# Fitting a helical minibinder to a cinnamoyl ester hydrolase

This site on a bacterial cinnamoyl ester hydrolase posed a mixed chemical problem. Exposed hydrophobic side chains lay among arginines, a lysine and glutamates, so a binder had to cover nonpolar surface while accommodating the charges around it.

The target sequence: MPDDVYAACCPCRDMLDLLANKWSALALGALEDGPRRFGSLRTRLEGISPKVLTVTLRKLEEHGLVTREVFAEVPLRVEYELTPLGRDACAPLAHLRTWVESNIHRFPAAA

The starting 74-residue minibinder: MRLLELAEEVEELERELKENEEAWEESKDSIYYILGEVWLAIDGESDESEEEVEEKLEEAIEELKEILRRYRRQ

All structures and binding effects described here were computed, not measured in a laboratory. Substitutions always refer to the binder, and each step was compared with the working design, the best one up to that point.

## The second helix and the surface around target F38

Step 1 made E11Y/D43Y, and binding was expected to fall sharply. Binder E11 had formed salt bridges with target R58 and R68, while binder D43 had paired with target R37 and hydrogen-bonded to the backbone of F38 and G39. Tyrosine offered no negative charge for either job. No reliable pose emerged, and the loss could not be assigned to one substitution.

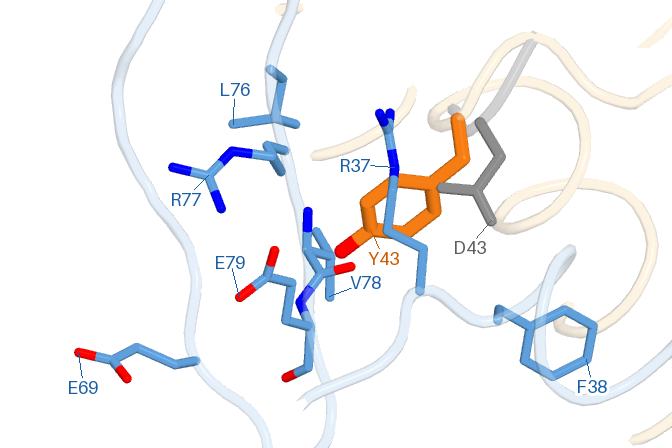
D43Y overlaid on the earlier pose near target R37, F38 and V78, with the old side chain gray, the new one orange and target residues blue. These views use one predicted model apiece and draw its polar contacts as dashes; the text counts only contacts that most of the models share.

According to the prediction, L40W in step 2 made the binder much worse at holding the target. The leucine had nestled against target F38, R42 and P50. The variant could not be placed with confidence, suggesting that tryptophan, although hydrophobic, was too bulky there.

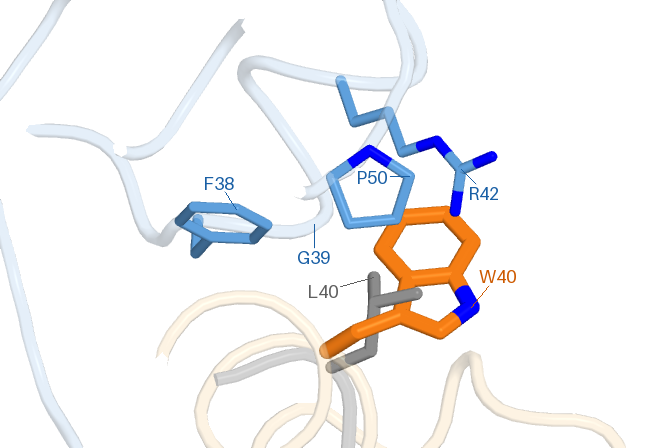
L40W beside target F38, G39, R42 and P50.

Step 3, G36I/E45L, probably impaired binding severely, as modelled. The backbone of binder G36 had hydrogen-bonded to target T54, and binder E45 had rested on target G39. Replacing glycine with a branched side chain may have prevented the helix from approaching closely, but there was no dependable pose or single substitution to confirm this.

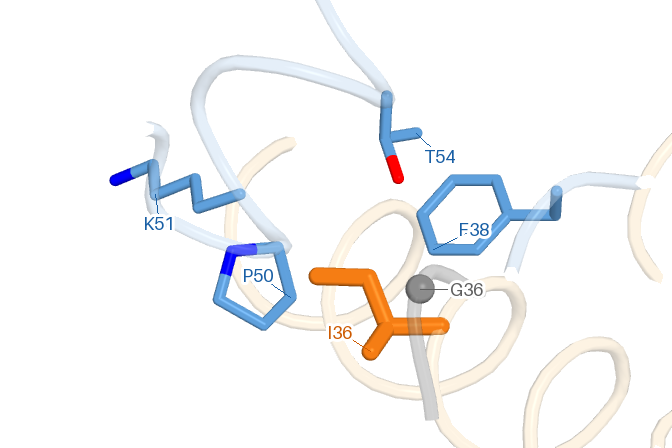
G36I with target F38, P50, K51 and T54.

When L40E was introduced in step 4, predicted binding was greatly weakened, and the pose was again uncertain. Despite the nearby target R42, glutamate presumably paid too high a price for shedding water against F38 and P50. Together with step 2, this suggested a need for a medium-sized nonpolar side chain.

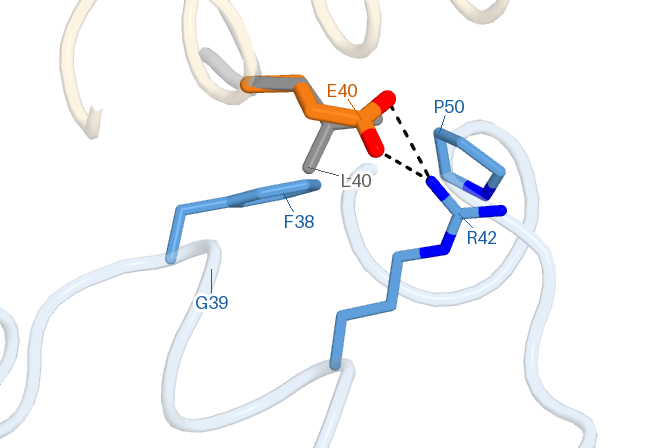
L40E among target F38, G39, R42 and P50.

## The charged rim and the strand side

With E11Q/K18E/Y33H in step 5, binding was expected to drop steeply, and no trustworthy pose was found. Glutamine removed the charge facing target R58 and R68, and K18E turned a salt-bridge partner of target E62 into a like charge. Binder Y33 had only grazed target K51. The charge changes were plausible causes, though neither was isolated.

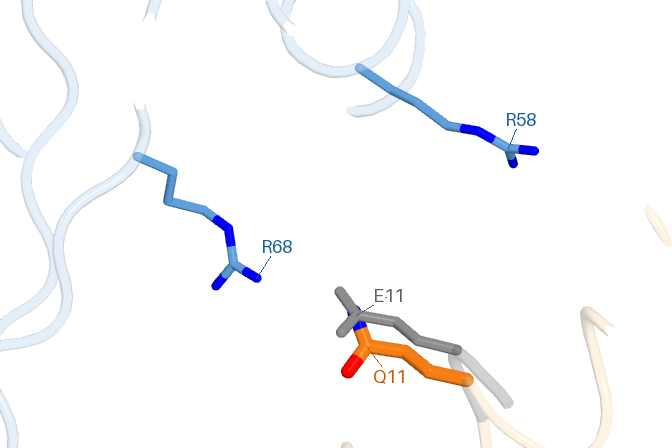
E11Q near target R58 and R68.

The prediction for step 6 was that Y33E made the binder better at holding the target, and it entered the working design. Like the tyrosine, the glutamate only brushed target K51, so contacts did not explain the gain. Longer-range attraction to the lysine may have helped.

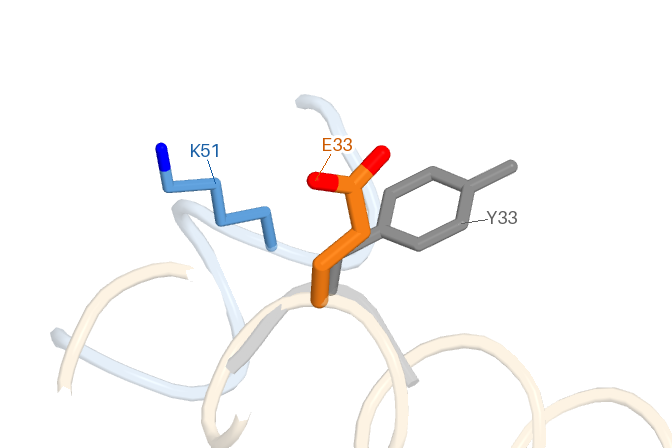
Y33E next to target K51.

Step 7, M1E/L4M/D43E, probably did great harm to binding, with no convincing pose computed. Binder L4 had lain against target L76, which binder M1 touched lightly. D43E kept the charge, but its extra methylene may have misaligned the bonds to target R37, F38 and G39. The other substitutions could also have been responsible.

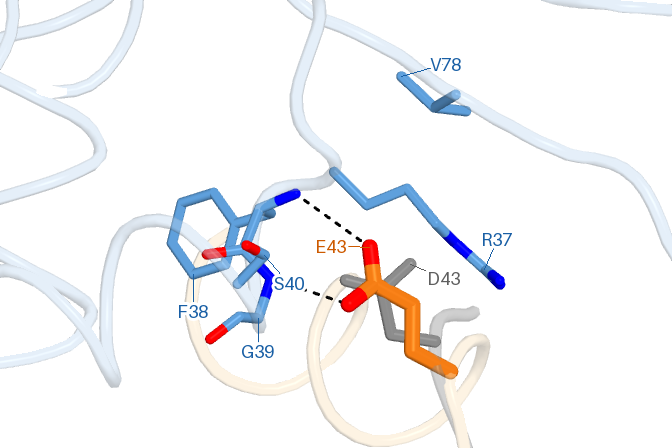
D43E with target R37, F38, G39 and S40.

Introducing A7I/W39A/E45F in step 8 left predicted binding essentially unchanged, and the variant was not kept. Binder I7 reached target L76, where alanine had made no steady contact. Binder A39 still met target F38 but lost the tryptophan's contact with R68, and binder F45 sat on target G39 as glutamate had. Elsewhere, the salt bridge from binder E11 to target R58 disappeared. Gains and losses may have cancelled.

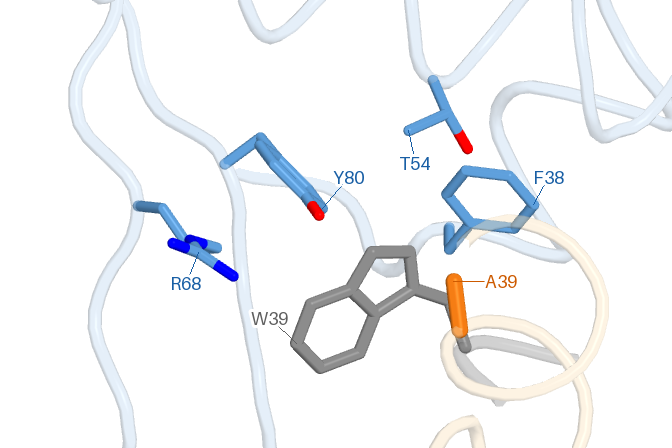
W39A near target F38, T54, R68 and Y80.

For A7I/E62D in step 9, binding was expected to increase, and both substitutions were carried forward. Binder I7 lightly touched target L76, while the binder's own position 62, in its third helix, had no steady target contact before or after. Binder Y32 gained packing on target T54, and binder W39 on target V78. The pair may have helped the helices settle, but neither substitution could claim the credit alone.

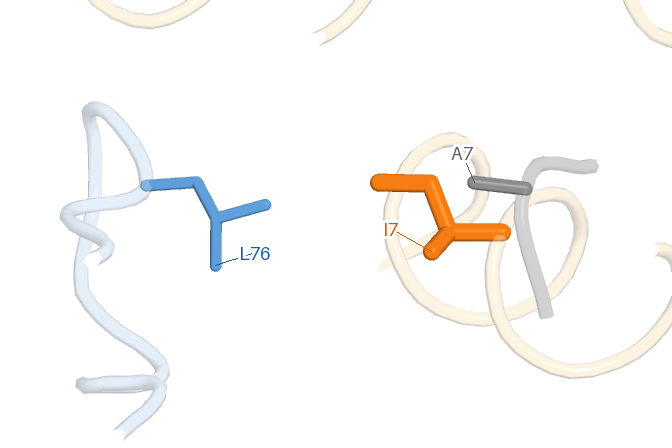
A7I beside target L76.

According to the prediction, V10I in step 10 made the binder no better or worse at holding the target. Neither side chain made a lasting target contact, so the extra carbon apparently had little to offer. Valine stayed.

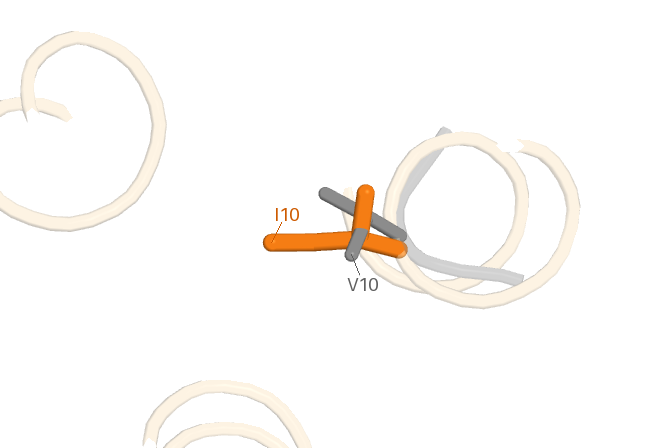
V10I, with no target residue close enough to be drawn.

## The centre of the interface and its neighbours

Step 11, K18F/L40S, probably impaired binding in the model. Binder F18 lost the lysine's salt bridge to target E62 and found no replacement. Serine only skimmed target F38, R42 and P50, which leucine had covered, and binder Y32 came off target T54. Lost charge pairing and lost packing could both have contributed.

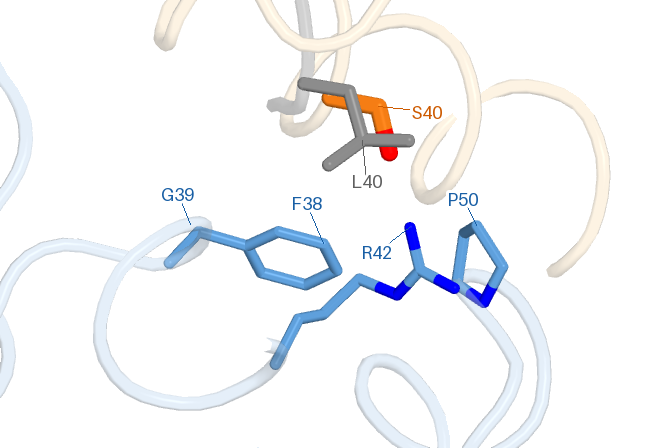
L40S facing target F38, G39, R42 and P50.

When W39V/L40E/I42W was introduced in step 12, predicted binding was drastically weakened, leaving no credible pose. Binder W39 had covered target F38, R68 and V78, and binder I42 had met target L76. L40E had already been very damaging alone, so the result said little about the other substitutions.

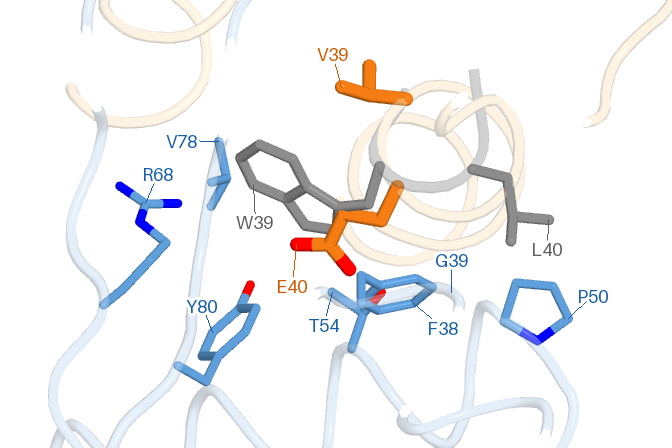
L40E and W39V overlaid on the earlier pose, near target F38, P50, R68 and V78.

With E11D/W39A/I67A in step 13, binding was expected to rise, and this became the working design. The shorter binder D11 kept the salt bridges to target R58 and R68. Binder A39 retained target F38 but gave up R68 and V78, and binder position 67 had no steady target contact either way. The hydrogen bond from binder G36 to target T54 also went, as did some packing by binder E33 and E45. Contacts therefore did not explain the gain, although removing the tryptophan might have left more room for D11 and target R68 to pair.

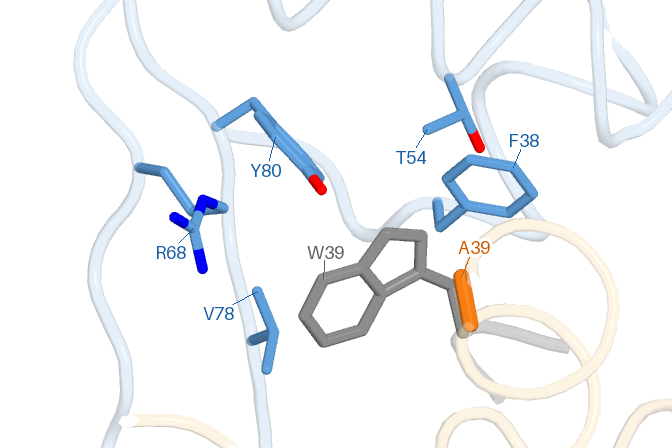
W39A with target F38, T54, R68, V78 and Y80.

Step 14, L4V/K18A/L35F, was predicted to make the binder far worse at holding the target. Binder V4 met target A72 in place of the leucine's V70 and L76, and binder A18 could not pair with target E62. Binder F35 pressed more fully on target T54 and R58 than leucine had, but this apparently did not compensate.

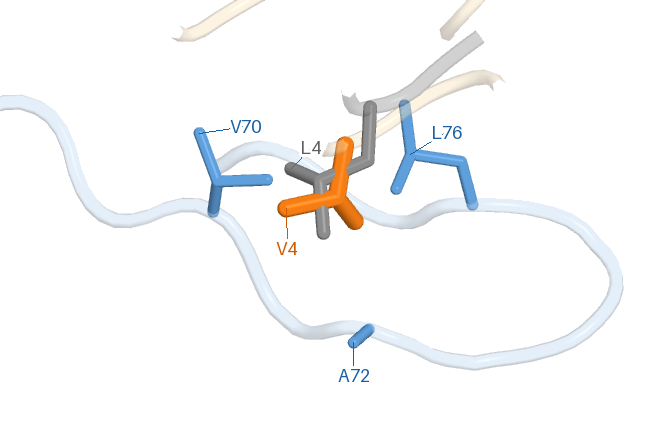
L4V near target V70, A72 and L76.

Step 15, I7A/A39W, probably impaired binding greatly, by the computed comparison. Binder position 7 lost its light contact with target R68 and L76, and binder L3 left L76 too. The tryptophan regained target R68, and binder G36 its hydrogen bond to target T54. Restoring those contacts was thus not enough, and the result favored I7 and A39 as a pair in this background.

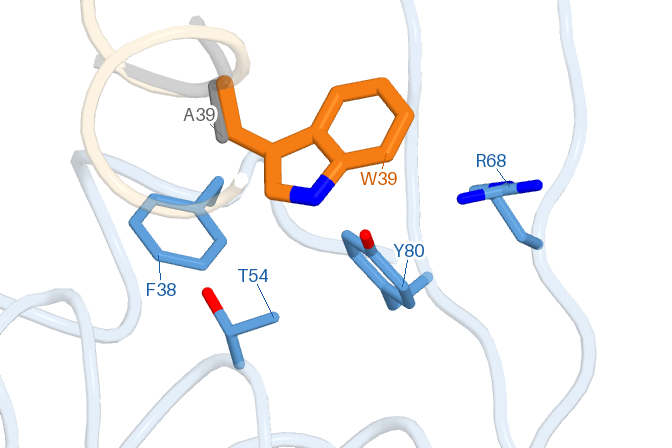
A39W beside target F38, T54, R68 and Y80.

Introducing E33F/I42E/E45D in step 16 weakened predicted binding by a wide margin. Binder F33 remained at the fringe of target K51, now without a charge. Binder E42 lay on target V78 instead of the isoleucine's L76, putting a carboxylate by nonpolar surface, and binder D45 lost a faint contact with target G39. Binder D43 also lost its packing on target R37 and its hydrogen bond to F38, suggesting a disturbance across the end of the helix.

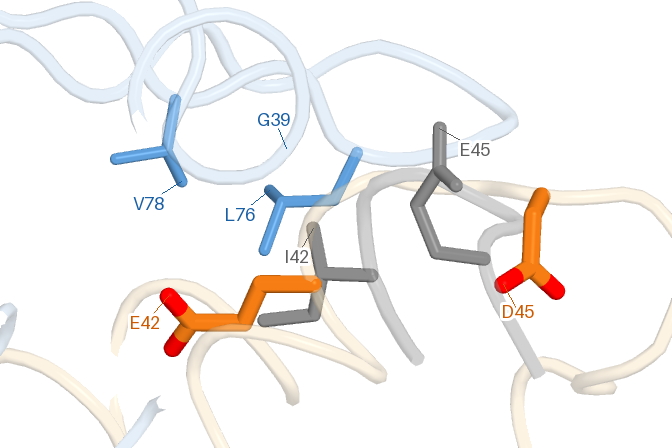
I42E and E45D with target G39, L76 and V78.

For E33Y/A39E in step 17, binding was expected to decrease. Binder Y33 just grazed target K51, like the glutamate it replaced. Binder E39 stayed on target F38 and added a hydrogen bond to Y80, but binder D11 lost its salt bridge to target R58, and binder D43 its bond to the F38 backbone. Undoing the substitution favored in step 6 may also have contributed.

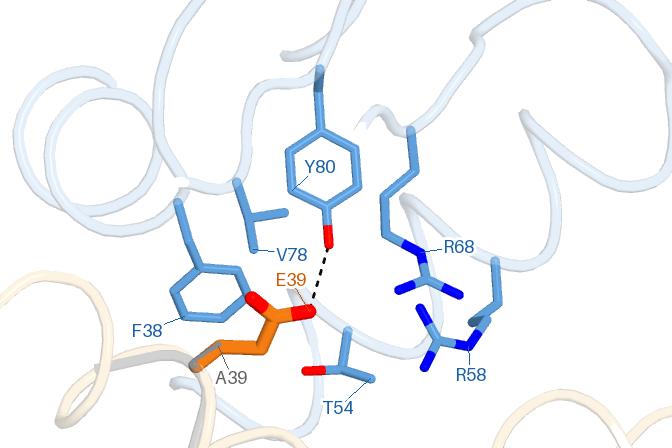
A39E among target F38, R58, R68 and Y80.

## What the target wanted

The best design was the one from step 13, carrying A7I/E11D/Y33E/W39A/E62D/I67A. It had a confidently modelled interface and was predicted to bind far better than the start.

Its sequence: MRLLELIEEVDELERELKENEEAWEESKDSIYEILGEVALAIDGESDESEEEVEEKLEEAIDELKEALRRYRRQ

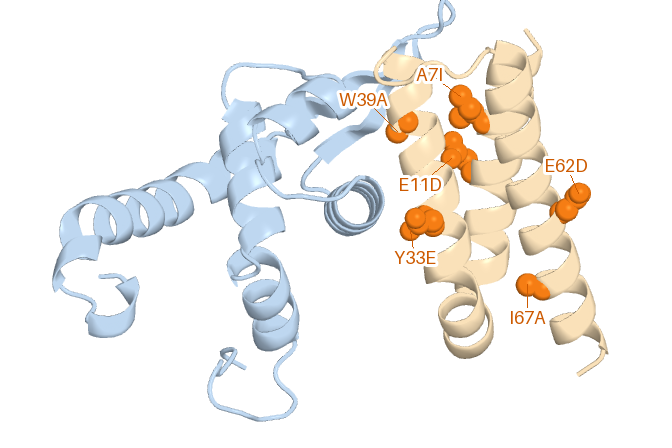
The final complex, with the target pale blue, the binder pale orange and side chains that differ from the start as orange spheres.

The predictions favored aliphatic side chains on the target's nonpolar patches: binder L40 against F38 and P50, and binder L3, L4, I7 and I42 around L76. Binder Y32 covered target T54, V55 and R58. Alanine sufficed at binder position 39 and, together with I7, was preferred to tryptophan.

Around this core, the favored designs matched charges. Binder D11 paired with target R58 and R68, E14 with R58, K18 with E62, and D29 with K51, with binder E33 nearby. Binder D43 engaged both target R37 and the adjoining backbone.

The clearest things to avoid were tryptophan and glutamate at binder position 40. On evidence from combined substitutions only, the predictions also argued against removing the charges at binder positions 11 and 18, replacing D43, enlarging G36 or putting an acid at position 42.